# Substitutions in a nanobody designed against rat RWD domain-containing protein 3

Target, RWD domain-containing protein 3 from Rattus norvegicus: MAEEMRQELSALAAIFCGPHEWEMLSCSETDGAVFRIHTTAEGLAGEDVPLELAFHLPAGYPSCLPGISVNSERLTRAQCVTVKEKLLGEARRLLSEPMVHELVLWTQQNLRHILSQTETESSNGTCTLPESSTVDGGLWMTLLRLDHMRARTKYVKVVEKWASELRLTGRLMFMGKMILILLQGDRSNIKEYLILQKTSKVDVDSSGKKCKEKMISVLSETKVQTEHKRFLAFEVKEYSTLEELQKEFETAGLQELFSECVLGLVK

Starting nanobody (VHH): EVQLVESGGGLVQTGGSLRLSCTASGSISDFLFMGWYRQVPGTQYELVAGIAGNGAIRYEDSVKGRFTISRDNAKNTLYLQMNSLKPEDTGMYYCAGNSWSEPGRSWGQGTQVTVSS

Folding the sequences together gives this model.
Amino acid sequence: MAEEMRQELSALAAIFCGPHEWEMLSCSETDGAVFRIHTTAEGLAGEDVPLELAFHLPAGYPSCLPGISVNSERLTRAQCVTVKEKLLGEARRLLSEPMVHELVLWTQQNLRHILSQTETESSNGTCTLPESSTVDGGLWMTLLRLDHMRARTKYVKVVEKWASELRLTGRLMFMGKMILILLQGDRSNIKEYLILQKTSKVDVDSSGKKCKEKMISVLSETKVQTEHKRFLAFEVKEYSTLEELQKEFETAGLQELFSECVLGLVK
Amino acid sequence: EVQLVESGGGLVQTGGSLRLSCTASGSISDFLFMGWYRQVPGTQYELVAGIAGNGAIRYEDSVKGRFTISRDNAKNTLYLQMNSLKPEDTGMYYCAGNSWSEPGRSWGQGTQVTVSS
């Protein structure tokens, strides 16, 4: 058992310390650890959905993916499989660091969105889903640029948490030194997000010195049009090349936004 | 299988003190987390205090500053020092923990704490 794995397991047992929240299932030097966490998350109707998340941390973890199993008496098997698949996608972004607590938090914050995506794919778009589309202002989209991100692991968590709390969807995108945030949602919630970004002390430099200069630029603010993709979750993406980034915008129907606001940032 | 045995419960006046002990049949250094849980009649179990294998300590808000958890690895014993006791602290107190080497959570049989007004 690697010392790093023991430390993560000890932390998890302390975090999930309720009488039935944590259960070690097996542990060995060769097979790694298998355990189960019981938690709850908000479902489609705002109800509490009990979740049983089982993890297998093989001996090479966190350099390789964990095994993940999702079960719930309130979800169909198909929904559980979808949640697992999304969790594995998130786990790929977190490789090389202990990730189980992050994955549990992510599930708690994103279950409703994951289930909504599943319904949309099944219903082919004829079903009208309740969302924050209001007569007052409609759905808005804002593209932001950050100058830098020094405490990347902490700041990414905070950025995602703020988006979830403000019912915003979109993308945090990294390409080389370029950092972009694309937000969709209620205009007033986007404004609150900008306030949080401008006033937060989470992203200080490595010396602890707060950057007082503007770290964030608003590149575009517009209503979401018919041709624009509606993002169902807030996700973090990293791109190796400009072509990959451009393809993301084109796939989302945002090729004009890319041409007008993003292409000029590339050296 | 590791067995946990609690002792030190009893009847005490409001404002009094008790010290609970939980002795394990095996090494408590193998526990990822150990804690004291209480059940007030008619309610679910709740964590009172816990200590992780790395030394991190957690307390329920209502007992912070009054209770102190500690452990003695050489004696395989977990302690809960309870000071400034209140009638609402009355309940059955259980020692429990999660070993990295065994499945499930190990539970003791409990010790009764009764705080009279």
């Amino acid at each position: 058992m690697a010392e790093e794995m023991r430390q993560e397991l000890s932390a998890l047992a302390a975090i999930f310390c309720g009488p039935h929240e944590w259960e070690m299932l097996s542990c060995s030097e060769t097979d790694g650890a298998v355990f189960r966490i019981h938690t709850t998350a908000e479902g489609l109707a705002g109800e509490d959905v009990p979740l049983e998340l089982a993890f297998h941390l093989p001996a090479g973890y966190p350099s390789c993916l964990p095994g993940i199993s999702v079960n719930s008496e309130r979800l169909t098997r198909a929904q559980c499989v979808t949640v697992k698949e999304k969790l594995l996608g998130e786990a790929r972004r977190l490789l090389s660091e202990p990730m189980v607590h992050e994955l549990v938090l992510w599930t708690q914050q994103n279950l409703r969105h994951i289930l909504s995506q599943t319904e949309t794919e099944s219903s082919n778009g004829t079903c009208t889903l309740p969302e924050s589309s209001t007569v007052d202002g409609g759905l808005w989209m804002t593209l932001l640029r950050l100058d830098h991100m020094r405490a990347r692991t902490k700041y990414v968590k905070v950025v995602e948490k703020w988006a979830s709390e403000l019912r915003l969807t979109g993308r945090l995108m990294f390409m080389g030194k370029m950092i972009l945030i694309l937000l969709q949602g209620d205009r007033s919630n986007i404004k609150e997000y900008l306030i949080l970004q401008k006033t937060s002390k989470v992203d200080v430099d490595s010396s602890g010195k707060k950057c007082k200069e503007k770290m964030i630029s608003v590149l575009s603010e517009t209503k979401v049009q018919t041709e624009h993709k509606r993002f169902l979750a807030f996700e973090v993406k990293e791109y190796s090349t400009l072509e990959e980034l451009q393809k993301e915008f084109e796939t989302a129907g945002l090729q004009e936004l890319f041409s007008e606001c993003v292409l000029g940032l590339v050296k | 299988e590791v067995q946990l045995v609690e002792s030190g419960g009893g009847l005490v006046q409001t404002g009094g003190s008790l010290r609970l002990s939980c002795t394990a049949s095996g090494s408590i250094s193998d526990f990822l987390f150990m804690g004291w849980y209480r059940q007030v009649p008619g309610t679910q179990y709740e964590l009172v205090a816990g200590i992780a294998g790395n030394g991190a300590i957690r307390y329920e808000d209502s007992v912070k500053g009054r209770f102190t958890i500690s452990r003695d690895n050489a004696k395989n014993t977990l302690y809960l020092q309870m000071n400034s006791l209140k009638p609402e602290d009355t309940g059955m107190y259980y020692c429990a923990g999660n070993s990295w080497s065994e499945p499930g959570r190990s539970w003791g049989q409990g010790t009764q704490v009764t705080v009279s007004s």

The site lies near the target's N-terminus and comprises a helix face from Arg6 to Ile15, a loop from Cys17 to His20, and strand residues including Trp22, Met24 and Cys27. In the starting design, the binder's CDR1 and CDR2 address mainly the helix, its framework residues Tyr37, Tyr45, Leu47 and Trp107 meet the loop, and its CDR3 reaches the strand. Residues are numbered sequentially along each chain, not by an antibody scheme.

Nothing here has been measured: all structures and binding effects are computational predictions. Each variant is made from the running best, initially the starting design, and is compared with it.

## p.Asn98Trp

The CDR3 substitution p.Asn98Trp is predicted to impair binding severely. Binder Asn98 rests against target Trp22, whereas the variant has no reliably modelled binding arrangement, so its contacts cannot be described. One plausible reading is that an indole ring is too large for a space occupied by a short amide. The starting design remains the running best.

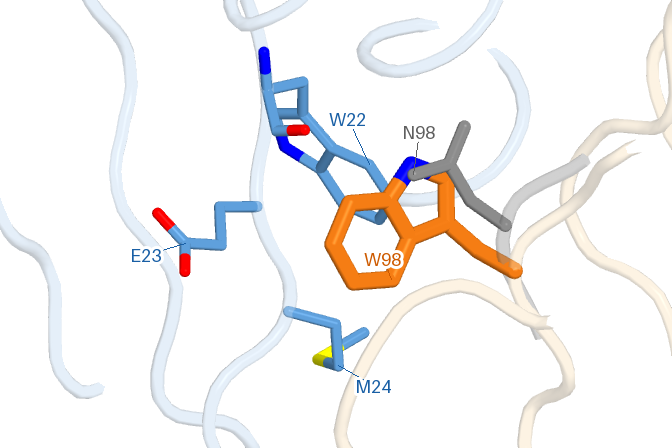
The p.Asn98Trp site with target Trp22, Glu23 and Met24, coloured as in all close-ups with the old side chain gray, the new one orange and target residues blue. Only one of the repeated predictions is pictured each time, with dashes for its possible hydrogen bonds; the discussion ignores those that don't recur across predictions.

## p.Leu32Gly

In CDR1, p.Leu32Gly gives a large predicted loss. Binder Leu32 lies against Leu9 and Ser10 of the target helix and hydrogen-bonds to Ser10 through its backbone. With glycine, the binder's placement becomes uncertain. Glycine could in principle make the same backbone bond, which suggests that the missing hydrophobic side chain, or added loop flexibility, is responsible. Leu32 is retained.

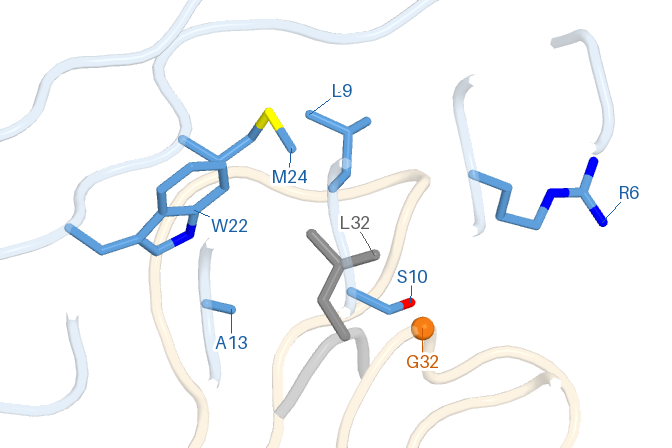
Close-up of p.Leu32Gly with target Arg6, Leu9, Ser10, Ala13, Trp22 and Met24.

## p.Asn54Phe and p.Asn98Asp

Together, p.Asn54Phe in CDR2 and p.Asn98Asp in CDR3 are predicted to improve binding. Binder Asn54 only grazes target Ser10, while Phe54 lies against both Ser10 and Ala11. Such small side chains leave a shallow helix surface that an aromatic ring may cover well. Binder Asp98, nearly the same shape as asparagine, keeps the contact with target Trp22, and binder Pro103 gains one with target Lys212.

Because the substitutions arrive together, the gain cannot be assigned to either. Both are carried forward in the new running best.

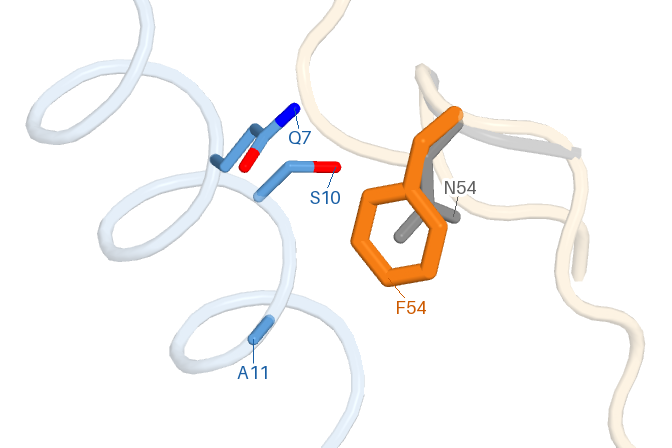
Close-up of p.Asn54Phe with target Gln7, Ser10 and Ala11, the previous binder superimposed on the new pose.

## p.Gly104Trp with Trp100 and Arg105

The CDR3 substitution p.Gly104Trp is predicted to be strongly deleterious. Binder Gly104 forms a main-chain hydrogen bond with the backbone of target Met24, and the variant yields no dependable complex. Glycine lets two backbones approach closely, and this CDR3 sequence may be unable to accommodate a bulky ring while staying against the strand. The running best is unchanged.

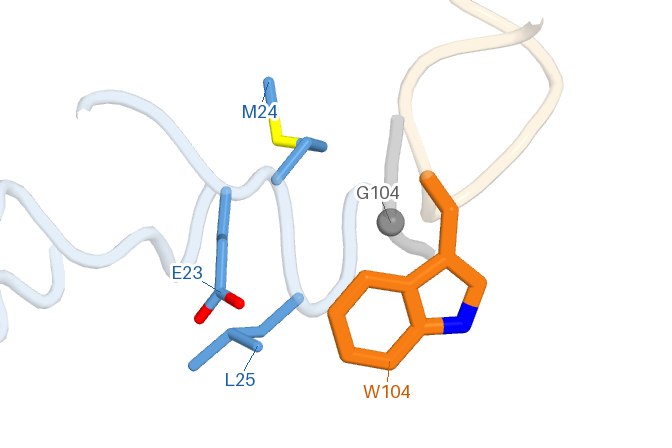
The p.Gly104Trp site beside target Glu23, Met24 and Leu25.

## p.Arg105Lys

A predicted gain follows from p.Arg105Lys in CDR3. Binder Arg105 hydrogen-bonds to the backbone of target Gly18 and Pro19, whereas Lys105 simply leans on Pro19. The positive charge is preserved, and the slimmer side chain may fit more easily beside the target loop, but the contacts alone do not explain why giving up these hydrogen bonds helps. Lys105 joins the running best.

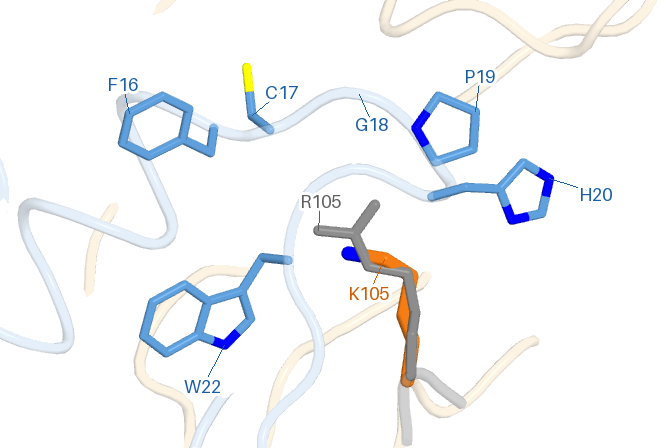
Close-up of p.Arg105Lys with target Phe16 through His20 and Trp22.

## p.Phe33Tyr and p.Gly53Tyr

Combining p.Phe33Tyr in CDR1 with p.Gly53Tyr in CDR2 is predicted to impair binding markedly. Binder Tyr33 touches target Ala13, Ala14 and Cys17 just as phenylalanine does, and Tyr53 preserves the backbone hydrogen bond to target Ser10. Elsewhere, binder Leu32 picks up target Ala13, while binder Trp100 loses target Cys27.

These modest shifts do not readily account for so large a loss, and this variant cannot apportion it between the tyrosines. Neither is kept.

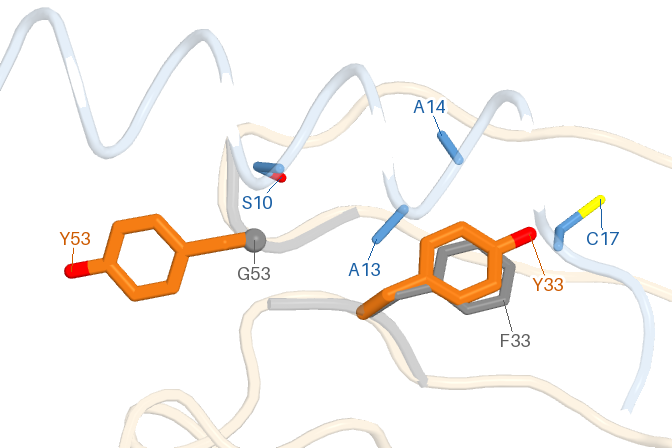
Close-up of p.Phe33Tyr and p.Gly53Tyr with target Ser10, Ala13, Ala14 and Cys17, the previous binder superimposed on the new pose.

## p.Leu32Val

The substitution p.Leu32Val produces a large predicted loss. Binder Leu32 engages target Leu9 and Ser10, but the valine variant cannot be positioned with confidence. Valine is hydrophobic too, yet shorter and branched at the β-carbon. Taken with the glycine result, this suggests that the position needs leucine's reach and shape to meet the helix. The running best keeps Leu32.

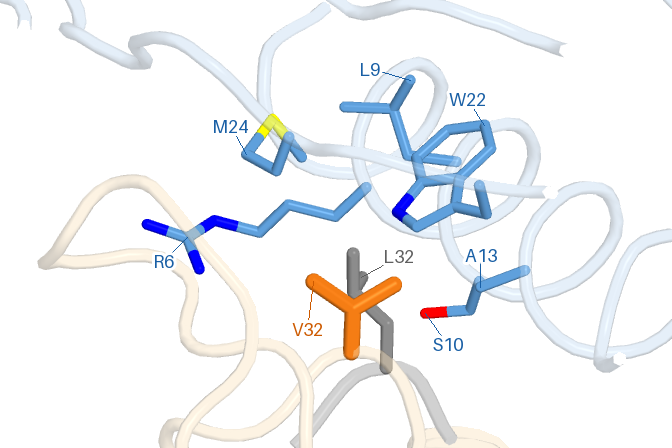
The p.Leu32Val site with target Arg6, Leu9, Ser10, Ala13, Trp22 and Met24.

## p.Trp100Ile

In CDR3, p.Trp100Ile is predicted to be beneficial. Binder Trp100 and its replacement both contact target Met1, Arg6 and Cys27, so no new partner explains the gain. A compact aliphatic group may simply fit better than a broad, rigid indole among these sulfur-containing side chains and the hydrocarbon stem of arginine. Ile100 is carried forward.

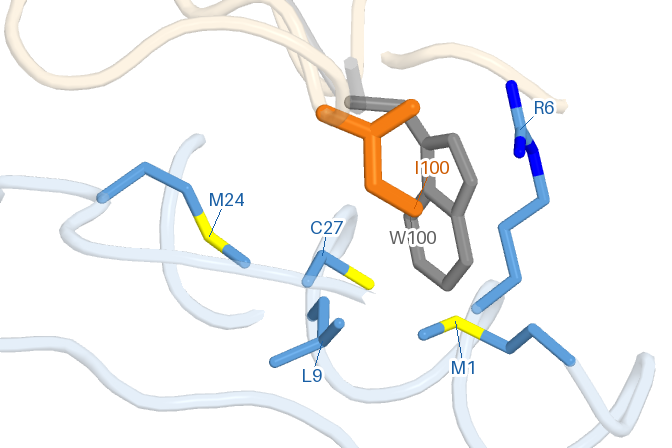
Close-up of p.Trp100Ile with target Met1, Arg6, Leu9, Met24 and Cys27.

## p.Phe33Leu

The CDR1 substitution p.Phe33Leu is predicted to impair binding greatly. Binder Phe33 spans target Ala13 and Ala14 on the helix and Cys17 in the following loop. Leu33 keeps the alanines but no longer reaches Cys17. The length and flat face of the phenyl ring therefore seem important for covering this junction, and Phe33 stays.

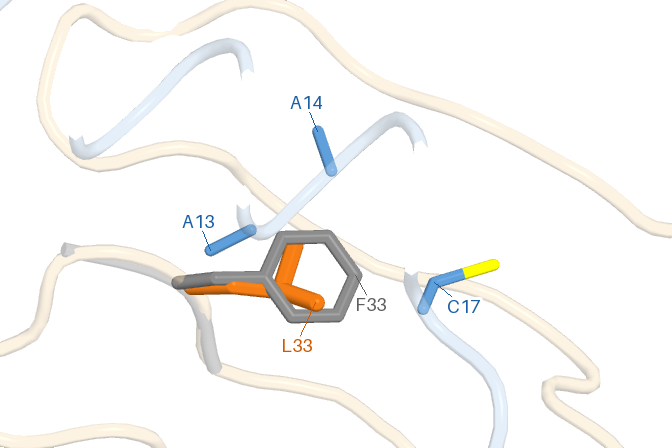
The p.Phe33Leu site with target Ala13, Ala14 and Cys17.

## p.Asp98Lys

A large predicted loss accompanies p.Asp98Lys. Binder Asp98 sits against target Trp22, and no trustworthy arrangement emerges with lysine. Charge reversal may contribute, but size is the simpler inference across this position: short asparagine and aspartate are accommodated, while the larger tryptophan and lysine are not. Asp98 is retained.

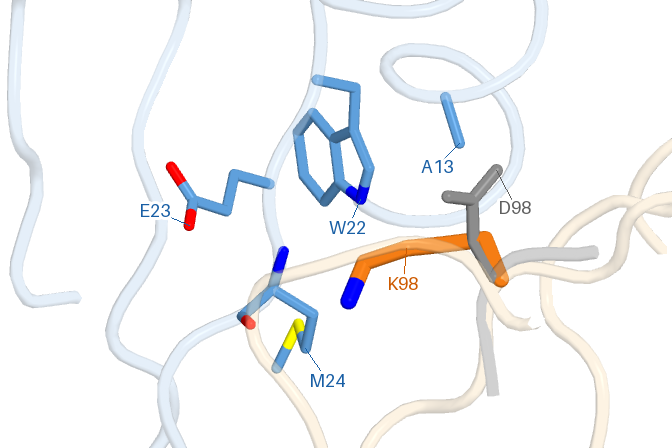
Close-up of p.Asp98Lys with target Ala13, Trp22, Glu23 and Met24, the variant superimposed on the earlier design's pose.

## p.Phe33Tyr

On its own, p.Phe33Tyr is predicted to be deleterious. The ring still contacts target Ala13, Ala14 and Cys17, but binder Arg58 loses its hydrogen bond to the Ala14 backbone and gains a contact with Cys17. The added hydroxyl may suit this largely nonpolar patch poorly and disturb its neighbour.

The loss is smaller than that of the double tyrosine variant, hinting that Tyr53 has a cost of its own, although the backgrounds also differ at position 100. The substitution is not kept.

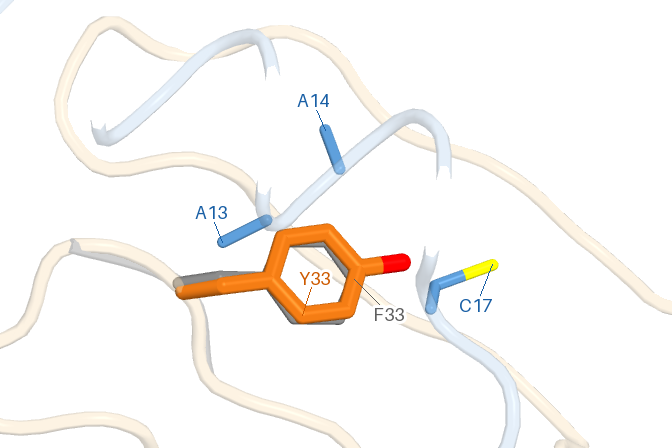
Close-up of p.Phe33Tyr with target Ala13, Ala14 and Cys17.

## p.Ser29Arg

In CDR1, p.Ser29Arg is predicted to be strongly deleterious. The backbone of binder Ser29 hydrogen-bonds to target Arg6, whereas Arg29 makes only marginal contact with that residue. Repulsion between the positive side chains, or the added bulk, could displace the loop enough to break the bond. Ser29 remains in the running best.

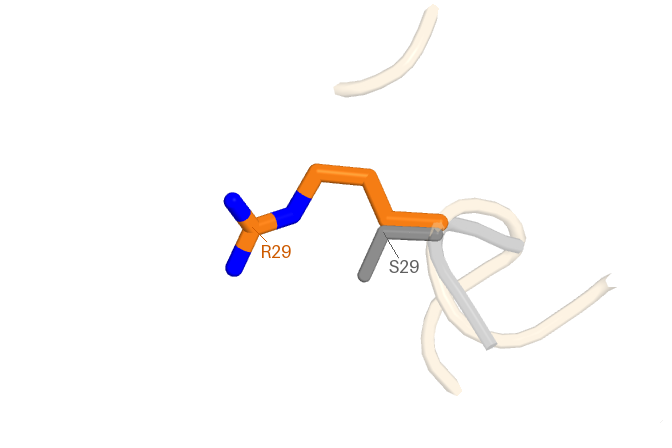
Close-up of p.Ser29Arg, with no target residue near enough to be drawn.

## p.Gly104Trp with Ile100 and Lys105

Applied to the current running best, p.Gly104Trp is predicted to improve binding. Binder Trp104 lies against target His20, Glu23 and His38, where the histidine rings offer plausible partners for an indole. The main-chain hydrogen bond to target Met24 passes from binder Gly104 to Pro103. Binder Asp98 gains target Ala13, binder Ile100 exchanges target Arg6 for Met24, and binder Lys105 leaves target Pro19.

The same substitution gives a large predicted loss in the earlier background, which differs only in having Trp100 and Arg105. Ile100, Lys105 or both apparently let CDR3 settle differently, making room for the ring while preserving its backbone link to the strand. Trp104 is carried forward.

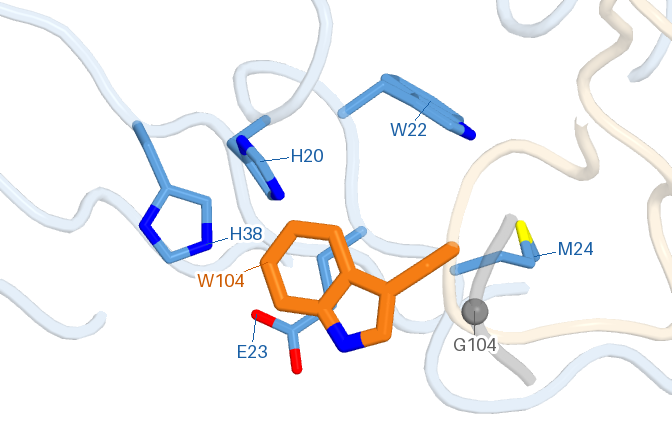
The p.Gly104Trp site with target His20, Trp22, Glu23, Met24 and His38.

## p.Ser99Gly

The CDR3 substitution p.Ser99Gly brings a large predicted loss. Binder Ser99 only brushes target Met24, yet the glycine variant has no reliable placement. Direct contact does not explain this; serine may instead help hold the loop in shape between binder Asp98 and Ile100. Ser99 is kept.

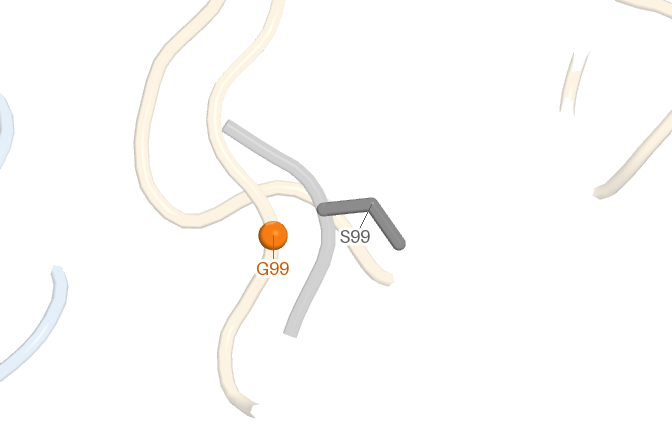
Close-up of p.Ser99Gly, the variant superimposed on the earlier design's pose, with no target residue near enough to be drawn.

## p.Phe33Leu and p.Ile100Val

Pairing p.Phe33Leu with p.Ile100Val is predicted to impair binding severely. In the running best, binder Phe33 covers target Ala13, Ala14 and Cys17, and binder Ile100 meets target Met1, Met24 and Cys27. With both side chains shortened, the complex is too uncertain to describe. Since p.Phe33Leu alone gives a large predicted loss in an earlier background, it may suffice here, and the effect of valine is unresolved. Neither is adopted.

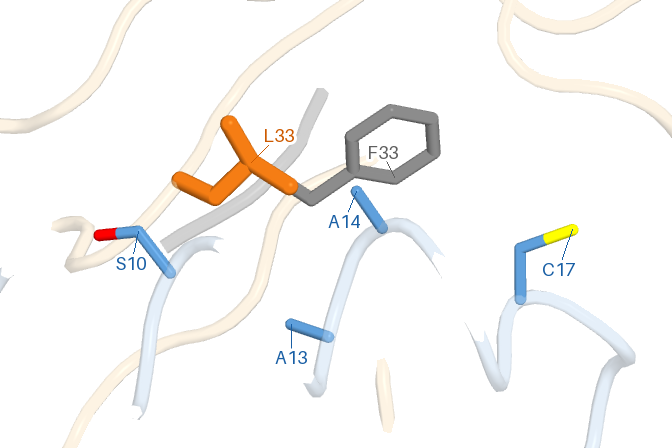
Close-up of p.Phe33Leu with target Ser10, Ala13, Ala14 and Cys17.

## The resulting design

The overall best design carries p.Asn54Phe, p.Asn98Asp, p.Trp100Ile, p.Gly104Trp and p.Arg105Lys. It represents a large predicted gain over the starting nanobody, and its interface is modelled with confidence.

Final sequence: EVQLVESGGGLVQTGGSLRLSCTASGSISDFLFMGWYRQVPGTQYELVAGIAGFGAIRYEDSVKGRFTISRDNAKNTLYLQMNSLKPEDTGMYYCAGDSISEPWKSWGQGTQVTVSS

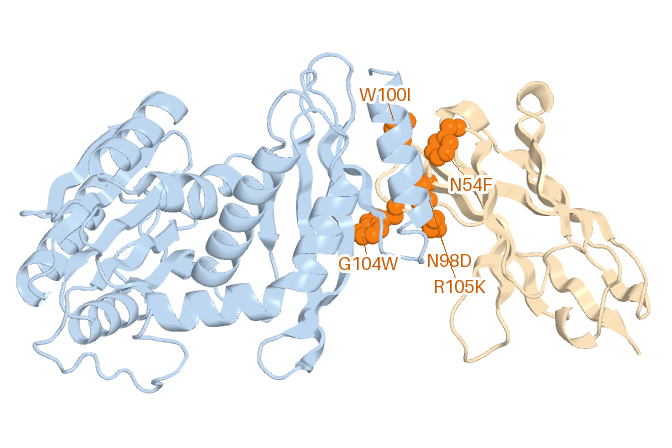
The whole final complex, with the target pale blue, the binder pale orange and the side chains that differ from the start as orange spheres.

## What this target wants from a binder

Along the target helix, the predictions favor closely fitted hydrophobic side chains: binder Leu32 against target Leu9, Ser10 and nearby Trp22, and binder Phe33 across target Ala13, Ala14 and Cys17. Binder Phe54 covers target Gln7, Ser10 and Ala11, although its predicted benefit is seen only together with Asp98. Small binder residues at 29 and 53 supply backbone hydrogen bonds to target Arg6 and Ser10. Binder Arg58 at target Ala14, and the framework residues around target Cys17 and Pro19, persist in the interface but are never varied.

On the strand side, the predictions favor a short polar residue at binder position 98 against target Trp22, isoleucine at 100 among target Met1, Met24 and Cys27, and a main-chain hydrogen bond from CDR3 to Met24. Lysine is preferred to arginine at binder position 105. With Ile100 and Lys105 present, tryptophan at 104 extends the interface to target His20, Glu23 and His38.

The predictions disfavor shortening binder Leu32, replacing Phe33 with leucine or tyrosine, enlarging residue 98, placing arginine at 29 and introducing glycine at 99. Bulk at 104 depends on its neighbours, so a substitution rejected in one CDR3 sequence can merit another look once the loop has changed.